The target is a halobacterial output domain-containing protein from the Natrialbaceae, possibly a single domain of the full protein. Its binding site combines the start of the chain, a helix rich in small nonpolar residues, and a more polar stretch just beyond that helix.

Target sequence: MESVEFVDDDGVYRAEYDSSQDQPSLAIVAVIAAADQSALSELPPLYSAIDTDALNELFSTTATEGQRKGRLSFPYEGFEVTVSSEGVIEAKPTENA

The binder is an antibody Fv, with heavy chain (HC) and light chain (LC) variable domains.

Starting design: VH: QVQLQQSGPELVRPGASVKMSCKASGYNFLDDSMHWVKQRPGQALEWIGMILPLFGFSTLNQKFRGKATLNVDKSSNTAYMQLSSLTSEDSAVYYCARGGNYIRYWGQGTTLTVSS VL: DIQMTQSPASLSASVGETVTITCRASENIGKKLTWYQQKQGKSPQLLVYNADNLGEGVPSRFSGSGSGTQFSLKINSLQPEDFGGYFCQHRARLPPTFGGGTKLEVK

This is the structural model for those sequences.
């Protein structure tokens, strides 16, 4: 469980999630719903913006692997979403909002 | 018909904790955020935070971090807020409110009085 | 945080008068502003959303206007049930914040 915060210096919403407990795809939807303050049924499905199975596999923690460093960015619902291997999600509002 | 039924008034001593509830009916509890708002007499309302019941995901106004904790029970369509380390500044009416694209449905409020 | 400055803090008027209440945002919030009425001892009730859209069942004597940083709520031809509290809220980002409120009293 994380808290979403708007970071003034960077102009982004930022949140942390527990990658060992939560799938990245679900965490992204939660962050965007909070930042956009929209009902969940009004958000387009995340799989329309990115391959959610691949995302979840890439950023899920495993007990047998060393920590991988990685970041992935993609557009979703008027934000540029960035997911990191450290369990950080950032959502930057796009100029077209 | 949408209803948000909040728990009854609370009278507590400084330093205690209190947990108040907000039972939702008449809409899809899992679709919309639930907001909590503080109103002290004669002062502007303050947004405490929100919870997304489907995920159990909450976010708080920074002013209320360490003071408020938000939770839900999906099986009973009930949202909860716990306030800790109470002081006289915590005496207020607390509202739960259904979110979505804007807040439009408010509970009846829970009056909290913190008295020594 | 975006600050909302609401004026006037209190206002006296007679039935039949037209009044205007304003909110100013410290940053551009587009049209992401909501107006509420709150009578003493009651929960807030929605009046206007997205700056200028009337809520369901709200009398047409209420109207909202504005965009960017300057917003107004106008009440034409005041009725006895219109006296009470009024406040705005923005939803442009987290945390949403409220105006300080306006108490509308009968003269």
């Amino acid at each position: 469980m994380e808290s979403v915060e708007f970071v003034d210096d960077d102009g982004v919403y930022r949140a942390e999630y527990d990658s060992s407990q939560d799938q990245p795809s679900l965490a992204i939807v939660a962050v965007i719903a909070a930042a956009d303050q929209s009902a969940l049924s009004e958000l387009p499905p995340l799989y329309s913006a990115i391959d959610t199975d691949a995302l979840n596999e890439l950023f899920s923690t495993t007990a047998t692997e060393g920590q991988r460093k990685g970041r992935l960015s993609f557009p979703y619902e008027g934000f540029e979403v960035t997911v990191s291997s450290e369990g950080v999600i950032e959502a930057k509002p796009t100029e077209n909002a | 018909q949408v209803q948000l039924q909040q728990s009854g008034p609370e009278l507590v001593r400084p330093g205690a904790s209190v947990k108040m509830s907000c039972k939702a009916s008449g809409y899809n509890f899992l679709d919309d955020s639930m907001h909590w708002v503080k109103q002290r007499p004669g002062q502007a309302l303050e947004w405490i935070g929100m919870i997304l019941p489907l995920f159990g995901f909450s976010t708080l106004n920074q002013k209320f971090r360490g003071k408020a904790t938000l939770n839900v029970d999906k099986s009973s369509n009930t949202a909860y807020m716990q306030l800790s380390s109470l002081t006289s500044e915590d005496s207020a009416v607390y509202y739960c409110a259904r979110g979505g694209n804007y807040i439009r449905y408010w509970g009846q409020g829970t009056t909290l009085t913190v008295s020594s | 945080d975006i600050q909302m400055t609401q004026s006037p803090a209190s206002l006296s008027a007679s039935v039949g008068e037209t009044v205007t209440i304003t909110c100013r945002a410290s940053e551009n919030i587009g049209k992401k502003l909501t107006w509420y009425q709150q009578k003493q001892g009651k929960s807030p009730q929605l009046l206007v959303y997205n700056a200028d859209n009337l809520g369901e069942g709200v009398p047409s004597r209420f109207s909202g206007s504005g965009s960017g940083t300057q917003f107004s709520l106008k009440i034409n031809s005041l009725q006895p049930e219109d006296f009470g509290g009024y406040f705005c809220q923005h939803r442009a980002r987290l945390p949403p914040t409220f105006g300080g409120g306006t108490k509308l009293e009968v003269k």

Numbering runs sequentially along each chain, without an antibody numbering scheme. Binder residues are marked HC or LC, and unmarked residues belong to the target. Every structure here, and every rise, fall or tie in binding, is a computed estimate and not a measurement.

At the start, CDR-H2 lies against Ser3, Val4, the helix residues Ala30, Ala33 and Ala34, and Leu40. CDR-H1 meets Leu40 and Ser41, CDR-H3 reaches Glu42, and CDR-L3 touches Phe6, Tyr13 and Gln37. Each round applies a pair of swaps to the running best, initially this design.

## Round 1

The first swaps are HC D31G/S58G. HC Asp31 hydrogen-bonds to Ser41 and, backbone to backbone, to Leu40, while HC Ser58 only brushes Ser3.

Computed binding goes down, so the starting design stays. HC Gly31 keeps the Leu40 bond but loses Ser41, and HC Gly58 gains a backbone bond to Ser3. The missing polar side chain is a likely cost, though glycines may also loosen both loops.

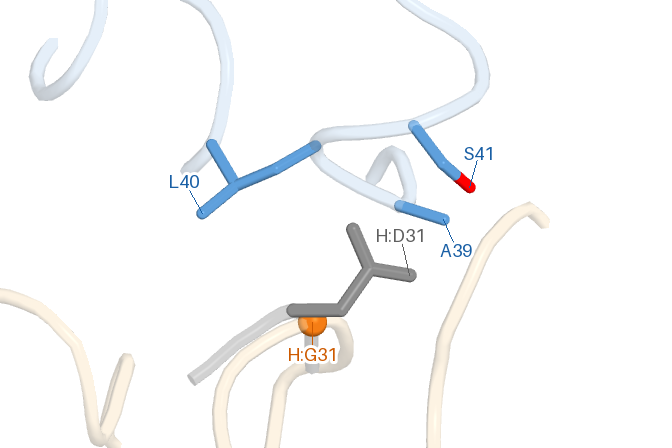
HC D31G beside Ala39, Leu40 and Ser41, with the old side chain gray, the new one orange and target residues blue. In every panel, a dashed line is a polar contact in that particular model; a bond that most other predictions lack is treated as absent in the text.

## Round 2

HC F57V/S58T changes neighbors in CDR-H2. HC Phe57 rests against Ser3, Val4 and Ala30, and HC Ser58 has just its slight contact with Ser3.

The pair is expected to help, and it becomes the running best. HC Val57 sits against Met1 and Ser3, while HC Thr58 forms backbone-to-backbone hydrogen bonds with Glu2 and Val4. Valine and threonine both favor an extended backbone, which may let this segment pair with the target like a β-strand.

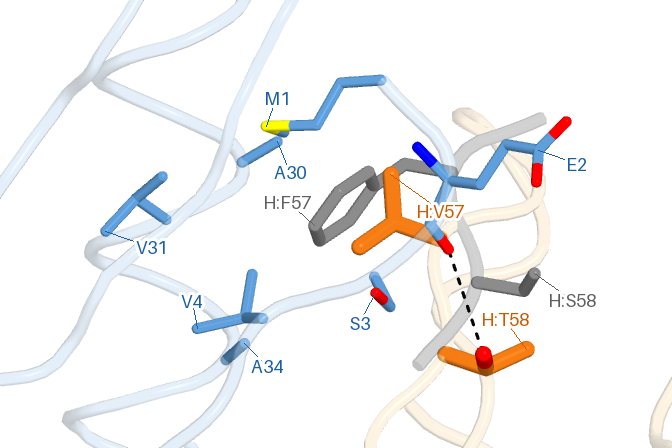
HC F57V/S58T with Met1 through Val4, Ala30 and Ala34.

## Round 3

In CDR-H1, the swaps are HC L30W/D31S. HC Leu30 grazes Leu40, and HC Asp31 is hydrogen-bonded to Leu40 and Ser41.

Computed binding goes down sharply. HC Trp30 finds no lasting contact, and HC Ser31 retains only the backbone-to-backbone bond with Leu40. Serine may be too short to stand in for aspartate, and the tryptophan offers no visible compensation.

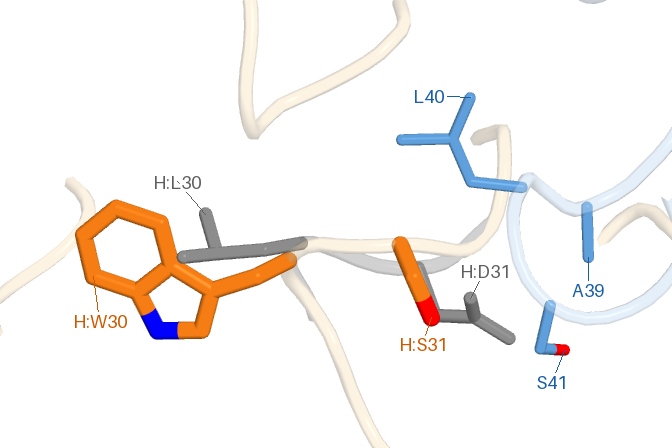
HC L30W/D31S near Ala39, Leu40 and Ser41.

## Round 4

HC G56L/G100V gives side chains to two glycines. HC Gly56 lies at the fringe of Glu2, and HC Gly100 skims Gln37, Ser38 and Ala39.

This is expected to hurt a great deal. HC Val100 meets Ala39 and HC Leu56 still hardly reaches Glu2, while HC Leu52 loses its packing against Ala30 and Ala33. Glycine permits backbone angles that other residues resist, so either swap may distort its loop.

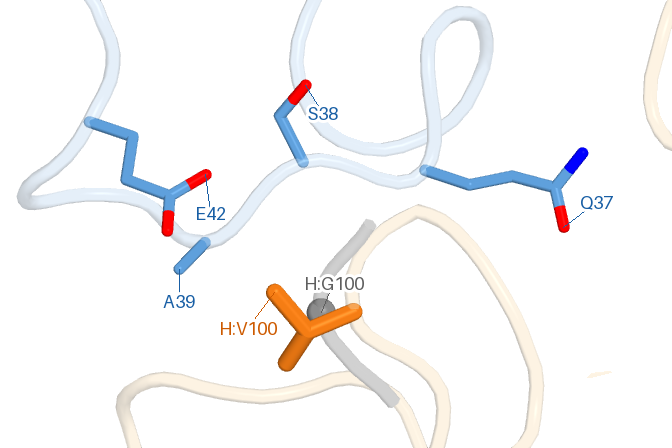
HC G100V alongside Gln37, Ser38, Ala39 and Glu42.

## Round 5

HC L54Y/LC A92K alters both chains. HC Leu54 leans on Leu40, whereas LC Ala92 has no consistent target contact.

Computed binding goes up, and both swaps join the running best. HC Tyr54 still lies against Leu40, and LC Lys92 just reaches Glu95. The ring may cover the leucine more fully, and a positive charge may suit this acidic target, but the contacts change too little to establish either explanation.

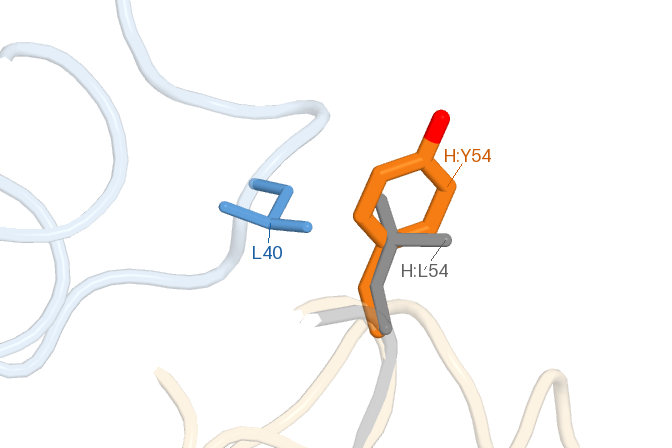
HC L54Y next to Leu40.

## Round 6

Next comes HC S33L/G100S. HC Ser33 makes no stable contact, and HC Gly100 lightly touches the loop from Gln37 to Ala39.

Computed binding holds about level, and the running best is unchanged. HC Leu33 reaches Gln37, and HC Ser100 nestles against Ser38 and Ala39, hydrogen-bonding to the latter's backbone. However, HC Leu52 leaves Ala33 and Ala34, and HC Phe55 leaves Val29, so gains on the loop may be offset on the helix.

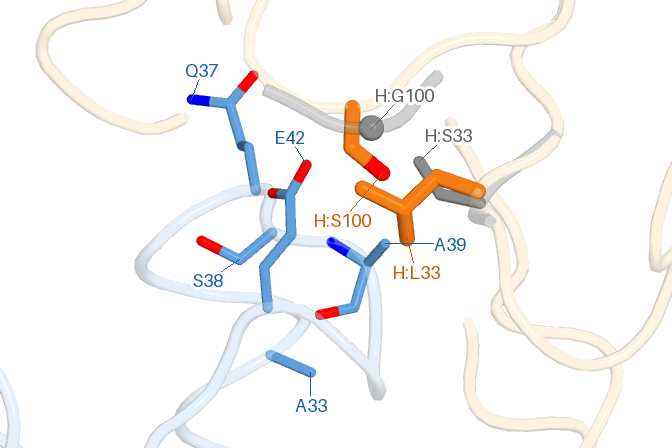
HC S33L/G100S with Ala33, Gln37, Ser38, Ala39 and Glu42.

## Round 7

The swaps are HC F55L/LC R93H. HC Phe55 spans the nonpolar side chains of Val29, Ala30 and Leu40, and LC Arg93 lies against Phe6.

A large drop in computed binding follows. HC Leu55 touches Leu26 and Ala30 but gives up Val29 and Leu40, while LC His93 keeps Phe6 and adds Tyr13. Leucine seems unable to bridge the patch as the ring does, although losing the arginine's charge could also matter.

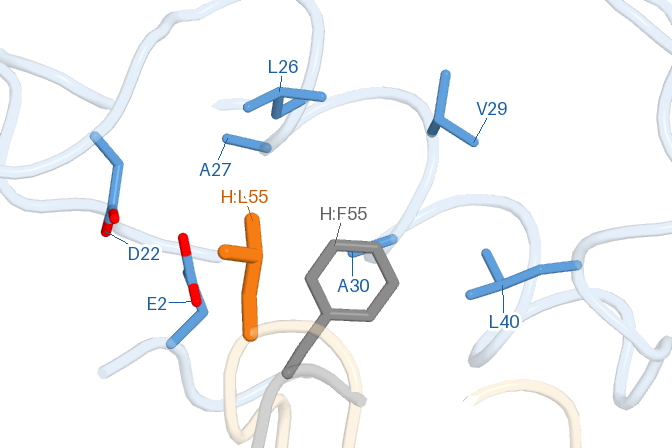
HC F55L among Leu26, Val29, Ala30 and Leu40.

## Round 8

HC S33L/N101G replaces HC Ser33, which stands clear of the target, and HC Asn101, which hydrogen-bonds to Ser38 and Glu42.

The pair is expected to make little difference and is not kept. HC Leu33 contacts Gln37, HC Gly101 bonds to that residue's backbone, and HC Leu52 again trades Ala33 and Ala34 for Leu40. The asparagine's bonds appear replaceable, perhaps because water competes well for them.

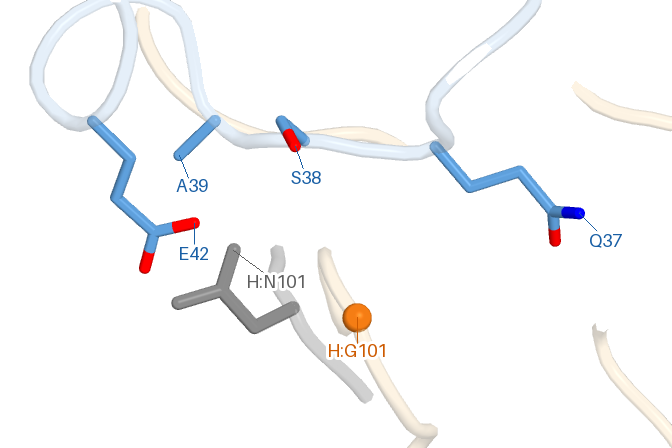
HC N101G near Gln37, Ser38, Ala39 and Glu42.

## Round 9

HC D31E/F55W enlarges two side chains while preserving their character. HC Asp31 bonds to Leu40 and Ser41, and HC Phe55 covers Val29, Ala30 and Leu40.

Here computed binding goes down. HC Trp55 keeps those neighbors and adds Ala33. HC Glu31 still bonds to Ser41, but its side chain no longer engages the target backbone. The extra length may spoil a close polar fit, or the larger ring may crowd the helix.

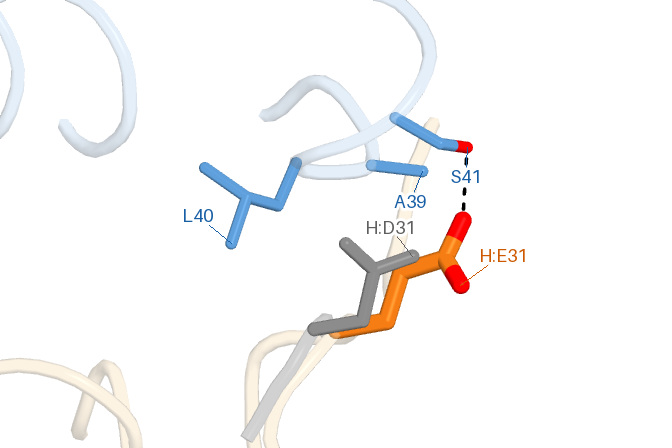
HC D31E against Ala39, Leu40 and Ser41.

## Round 10

In HC D32E/F55L, the outgoing HC Asp32 is only marginally in contact with Ala39, while HC Phe55 sits across Val29, Ala30 and Leu40.

These swaps are expected to hurt badly. HC Leu55 is left with only Leu26, and HC Glu32 meets Ala39 but brings its negative charge close to Glu42. Repulsion probably adds to the lost packing. Both designs containing HC Leu55 fare much worse, which casts suspicion on that shared swap.

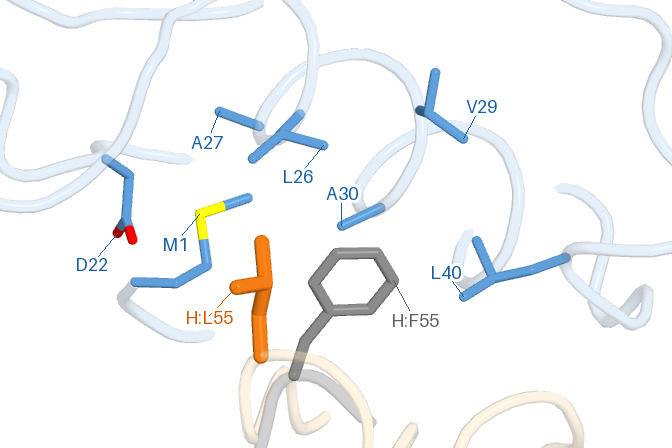
HC F55L with Leu26, Val29, Ala30 and Leu40 around it.

## Round 11

HC D31E/G100R lengthens HC Asp31, the partner of Leu40 and Ser41, and puts a charge at HC Gly100, on the edge of Gln37, Ser38 and Ala39.

Computed binding goes down, leaving the running best in place. HC Arg100 contacts Ala39 and forms a salt bridge with Glu42, while HC Glu31 holds Ser41 but loses the side-chain bond to the Leu40 backbone. The salt bridge may not repay that loss or the cost of confining two flexible side chains.

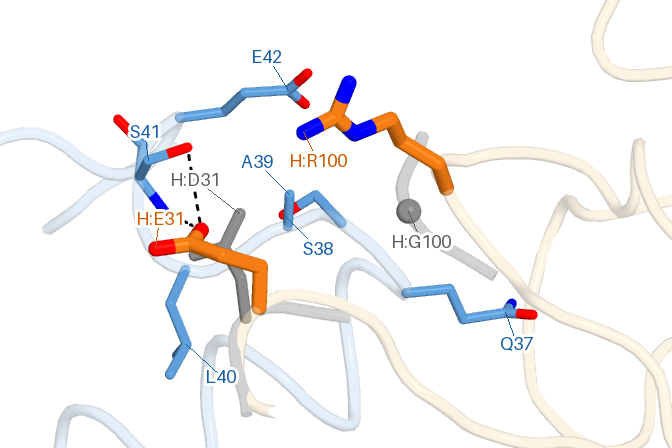
HC D31E/G100R along the stretch from Gln37 to Glu42.

## Round 12

HC D31M/LC L94F introduces larger nonpolar residues. HC Asp31 has its bonds to Leu40 and Ser41, and LC Leu94 fits against Tyr13 and Gln37, with a backbone hydrogen bond to Tyr13.

The result is a steep fall in computed binding. HC Met31 touches Leu40 and Ser41 without any side-chain hydrogen bonds. LC Phe94 adds Ala34 but loses the bond to Tyr13. Added nonpolar contact seems a poor exchange for these polar interactions.

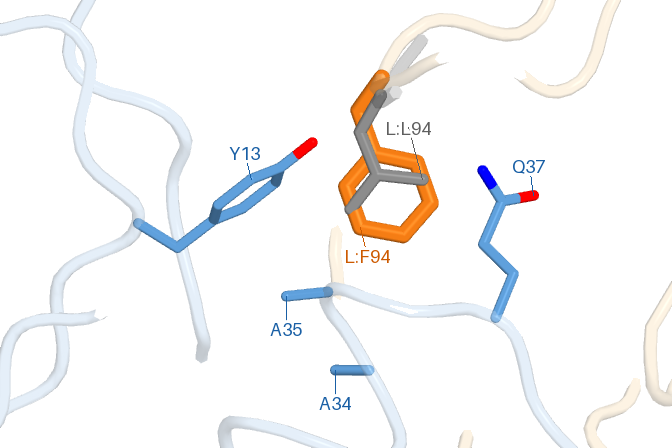
LC L94F beside Tyr13, Ala34, Ala35 and Gln37.

## Round 13

HC D31N/L52H removes the charge from HC Asp31, at Leu40 and Ser41, and replaces HC Leu52, which lies over Ala30, Ala33 and Ala34.

The combination is expected to hurt severely. HC Asn31 preserves the hydrogen bonds, though not the close packing with Ser41, and HC His52 abandons the alanines for Leu40. A polar ring probably suits this methyl-covered helix poorly, but the lost charge may contribute too.

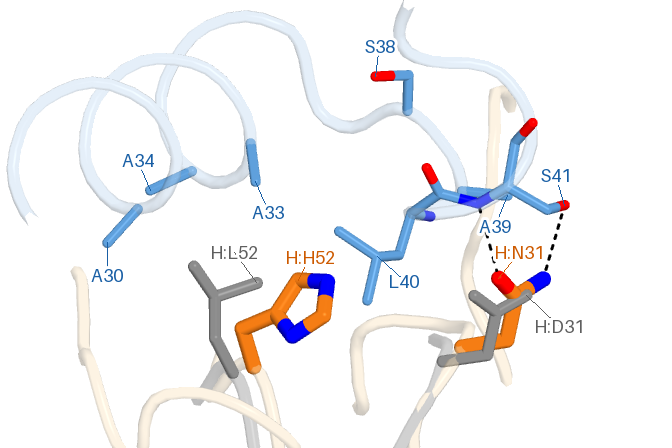
HC D31N/L52H with Ala30, Ala33, Ala34, Leu40 and Ser41.

## Round 14

HC L52H/T58K stays within CDR-H2. HC Leu52 covers the helix alanines, and HC Thr58 pairs its backbone with Glu2 and Val4.

Computed binding goes down. HC Lys58 maintains the pairing, so those bonds do not require threonine, while HC His52 merely brushes Ala33 and Leu40. As in round 13, lost helix packing is the likeliest cause.

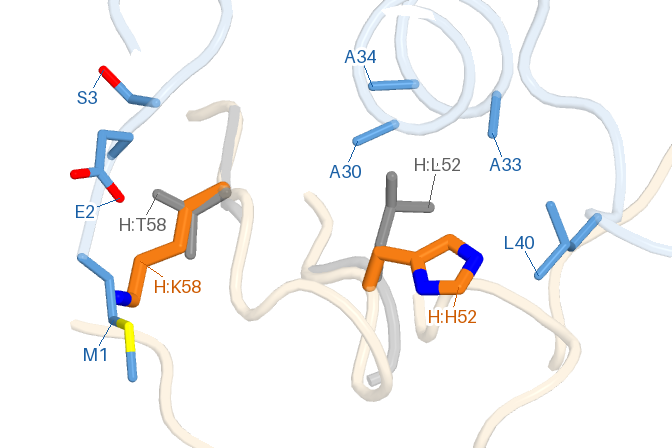
HC L52H/T58K near Met1, Glu2, Ser3, Ala30, Ala33 and Leu40.

## Round 15

HC G100S/N101G changes adjacent CDR-H3 residues. HC Gly100 skirts Gln37 through Ala39, and HC Asn101 bonds to Ser38 and Glu42.

Computed binding is essentially unchanged, so neither swap is carried forward. HC Ser100 makes only glancing contacts, and HC Gly101 again bonds to the Gln37 backbone. Together with rounds 6 and 8, this suggests that small residues are fairly interchangeable here.

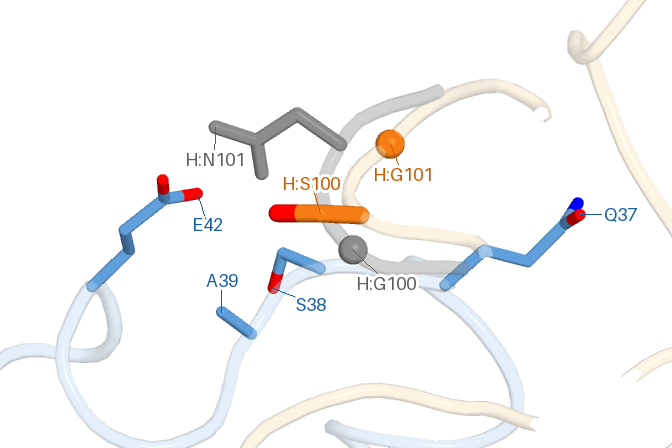
HC G100S/N101G facing Gln37, Ser38, Ala39 and Glu42.

## Round 16

HC L30P/Y54R replaces two neighbors of Leu40. HC Leu30 touches it faintly, and HC Tyr54 rests on it.

The swaps are expected to hurt and are set aside. HC Pro30 and HC Arg54 make much the same contacts, but HC Asp31 loses its side-chain hydrogen bonds to Leu40 and Ser41. Proline may reshape the loop that positions the aspartate, and arginine may be a poorer cover for leucine.

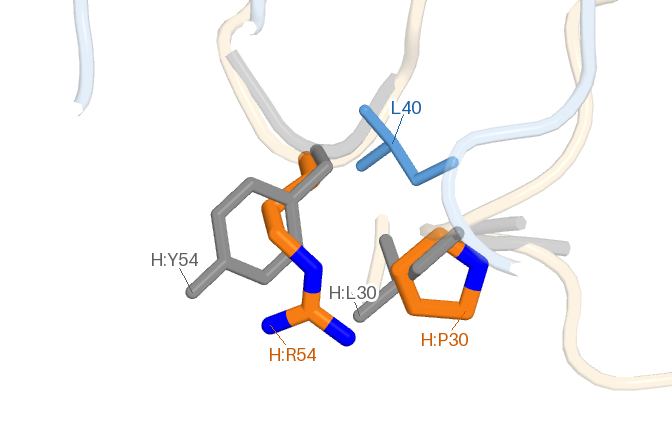
HC L30P/Y54R around Leu40.

## What the target favors

The best design overall comes from round 5 and carries HC L54Y/F57V/S58T with LC A92K. Its computed binding is far above that of the start, and its modelled interface is moderately confident.

Final design: VH: QVQLQQSGPELVRPGASVKMSCKASGYNFLDDSMHWVKQRPGQALEWIGMILPYFGVTTLNQKFRGKATLNVDKSSNTAYMQLSSLTSEDSAVYYCARGGNYIRYWGQGTTLTVSS VL: DIQMTQSPASLSASVGETVTITCRASENIGKKLTWYQQKQGKSPQLLVYNADNLGEGVPSRFSGSGSGTQFSLKINSLQPEDFGGYFCQHRKRLPPTFGGGTKLEVK

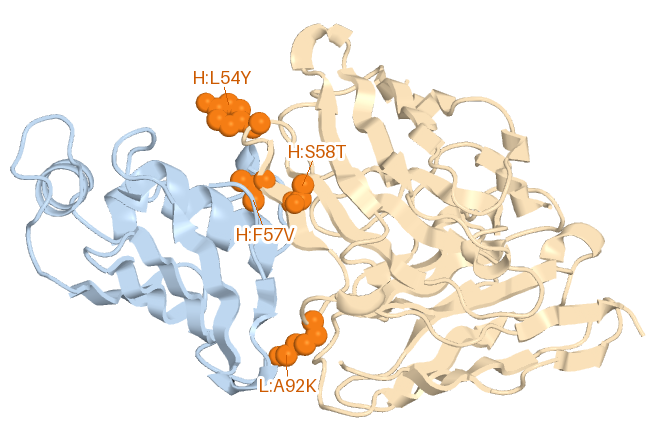
The whole final complex, with the target pale blue, the binder pale orange and side chains that differ from the start as orange spheres.

Because swaps always come in pairs, preferences at single positions are inferences. The predictions favor a nonpolar CDR-H2 surface, with HC Leu52 over the helix alanines, HC Phe55 bridging Val29, Ala30 and Leu40, and HC Tyr54 against Leu40. Beside these, the compact, β-branched HC Val57 and HC Thr58 go with backbone pairing to Glu2 and Val4.

At Leu40 and Ser41, the predictions favor the short, acidic HC Asp31, since every design replacing it fares worse. HC positions 100 and 101 tolerate the small residues tried. The best design also retains a salt bridge from HC Arg65 to Glu5, and CDR-L3 contacts with Phe6, Tyr13 and Gln37, where LC Leu94 appears preferable to phenylalanine. LC Lys92 may add a useful positive charge.

The predictions argue against histidine at HC 52, leucine at HC 55, bulky replacements for the HC 56 and HC 100 glycines, and extending an acidic side chain toward Glu42. They favor preserving the helix packing and the hydrogen bonds at Leu40 and Ser41 over simply adding contacts.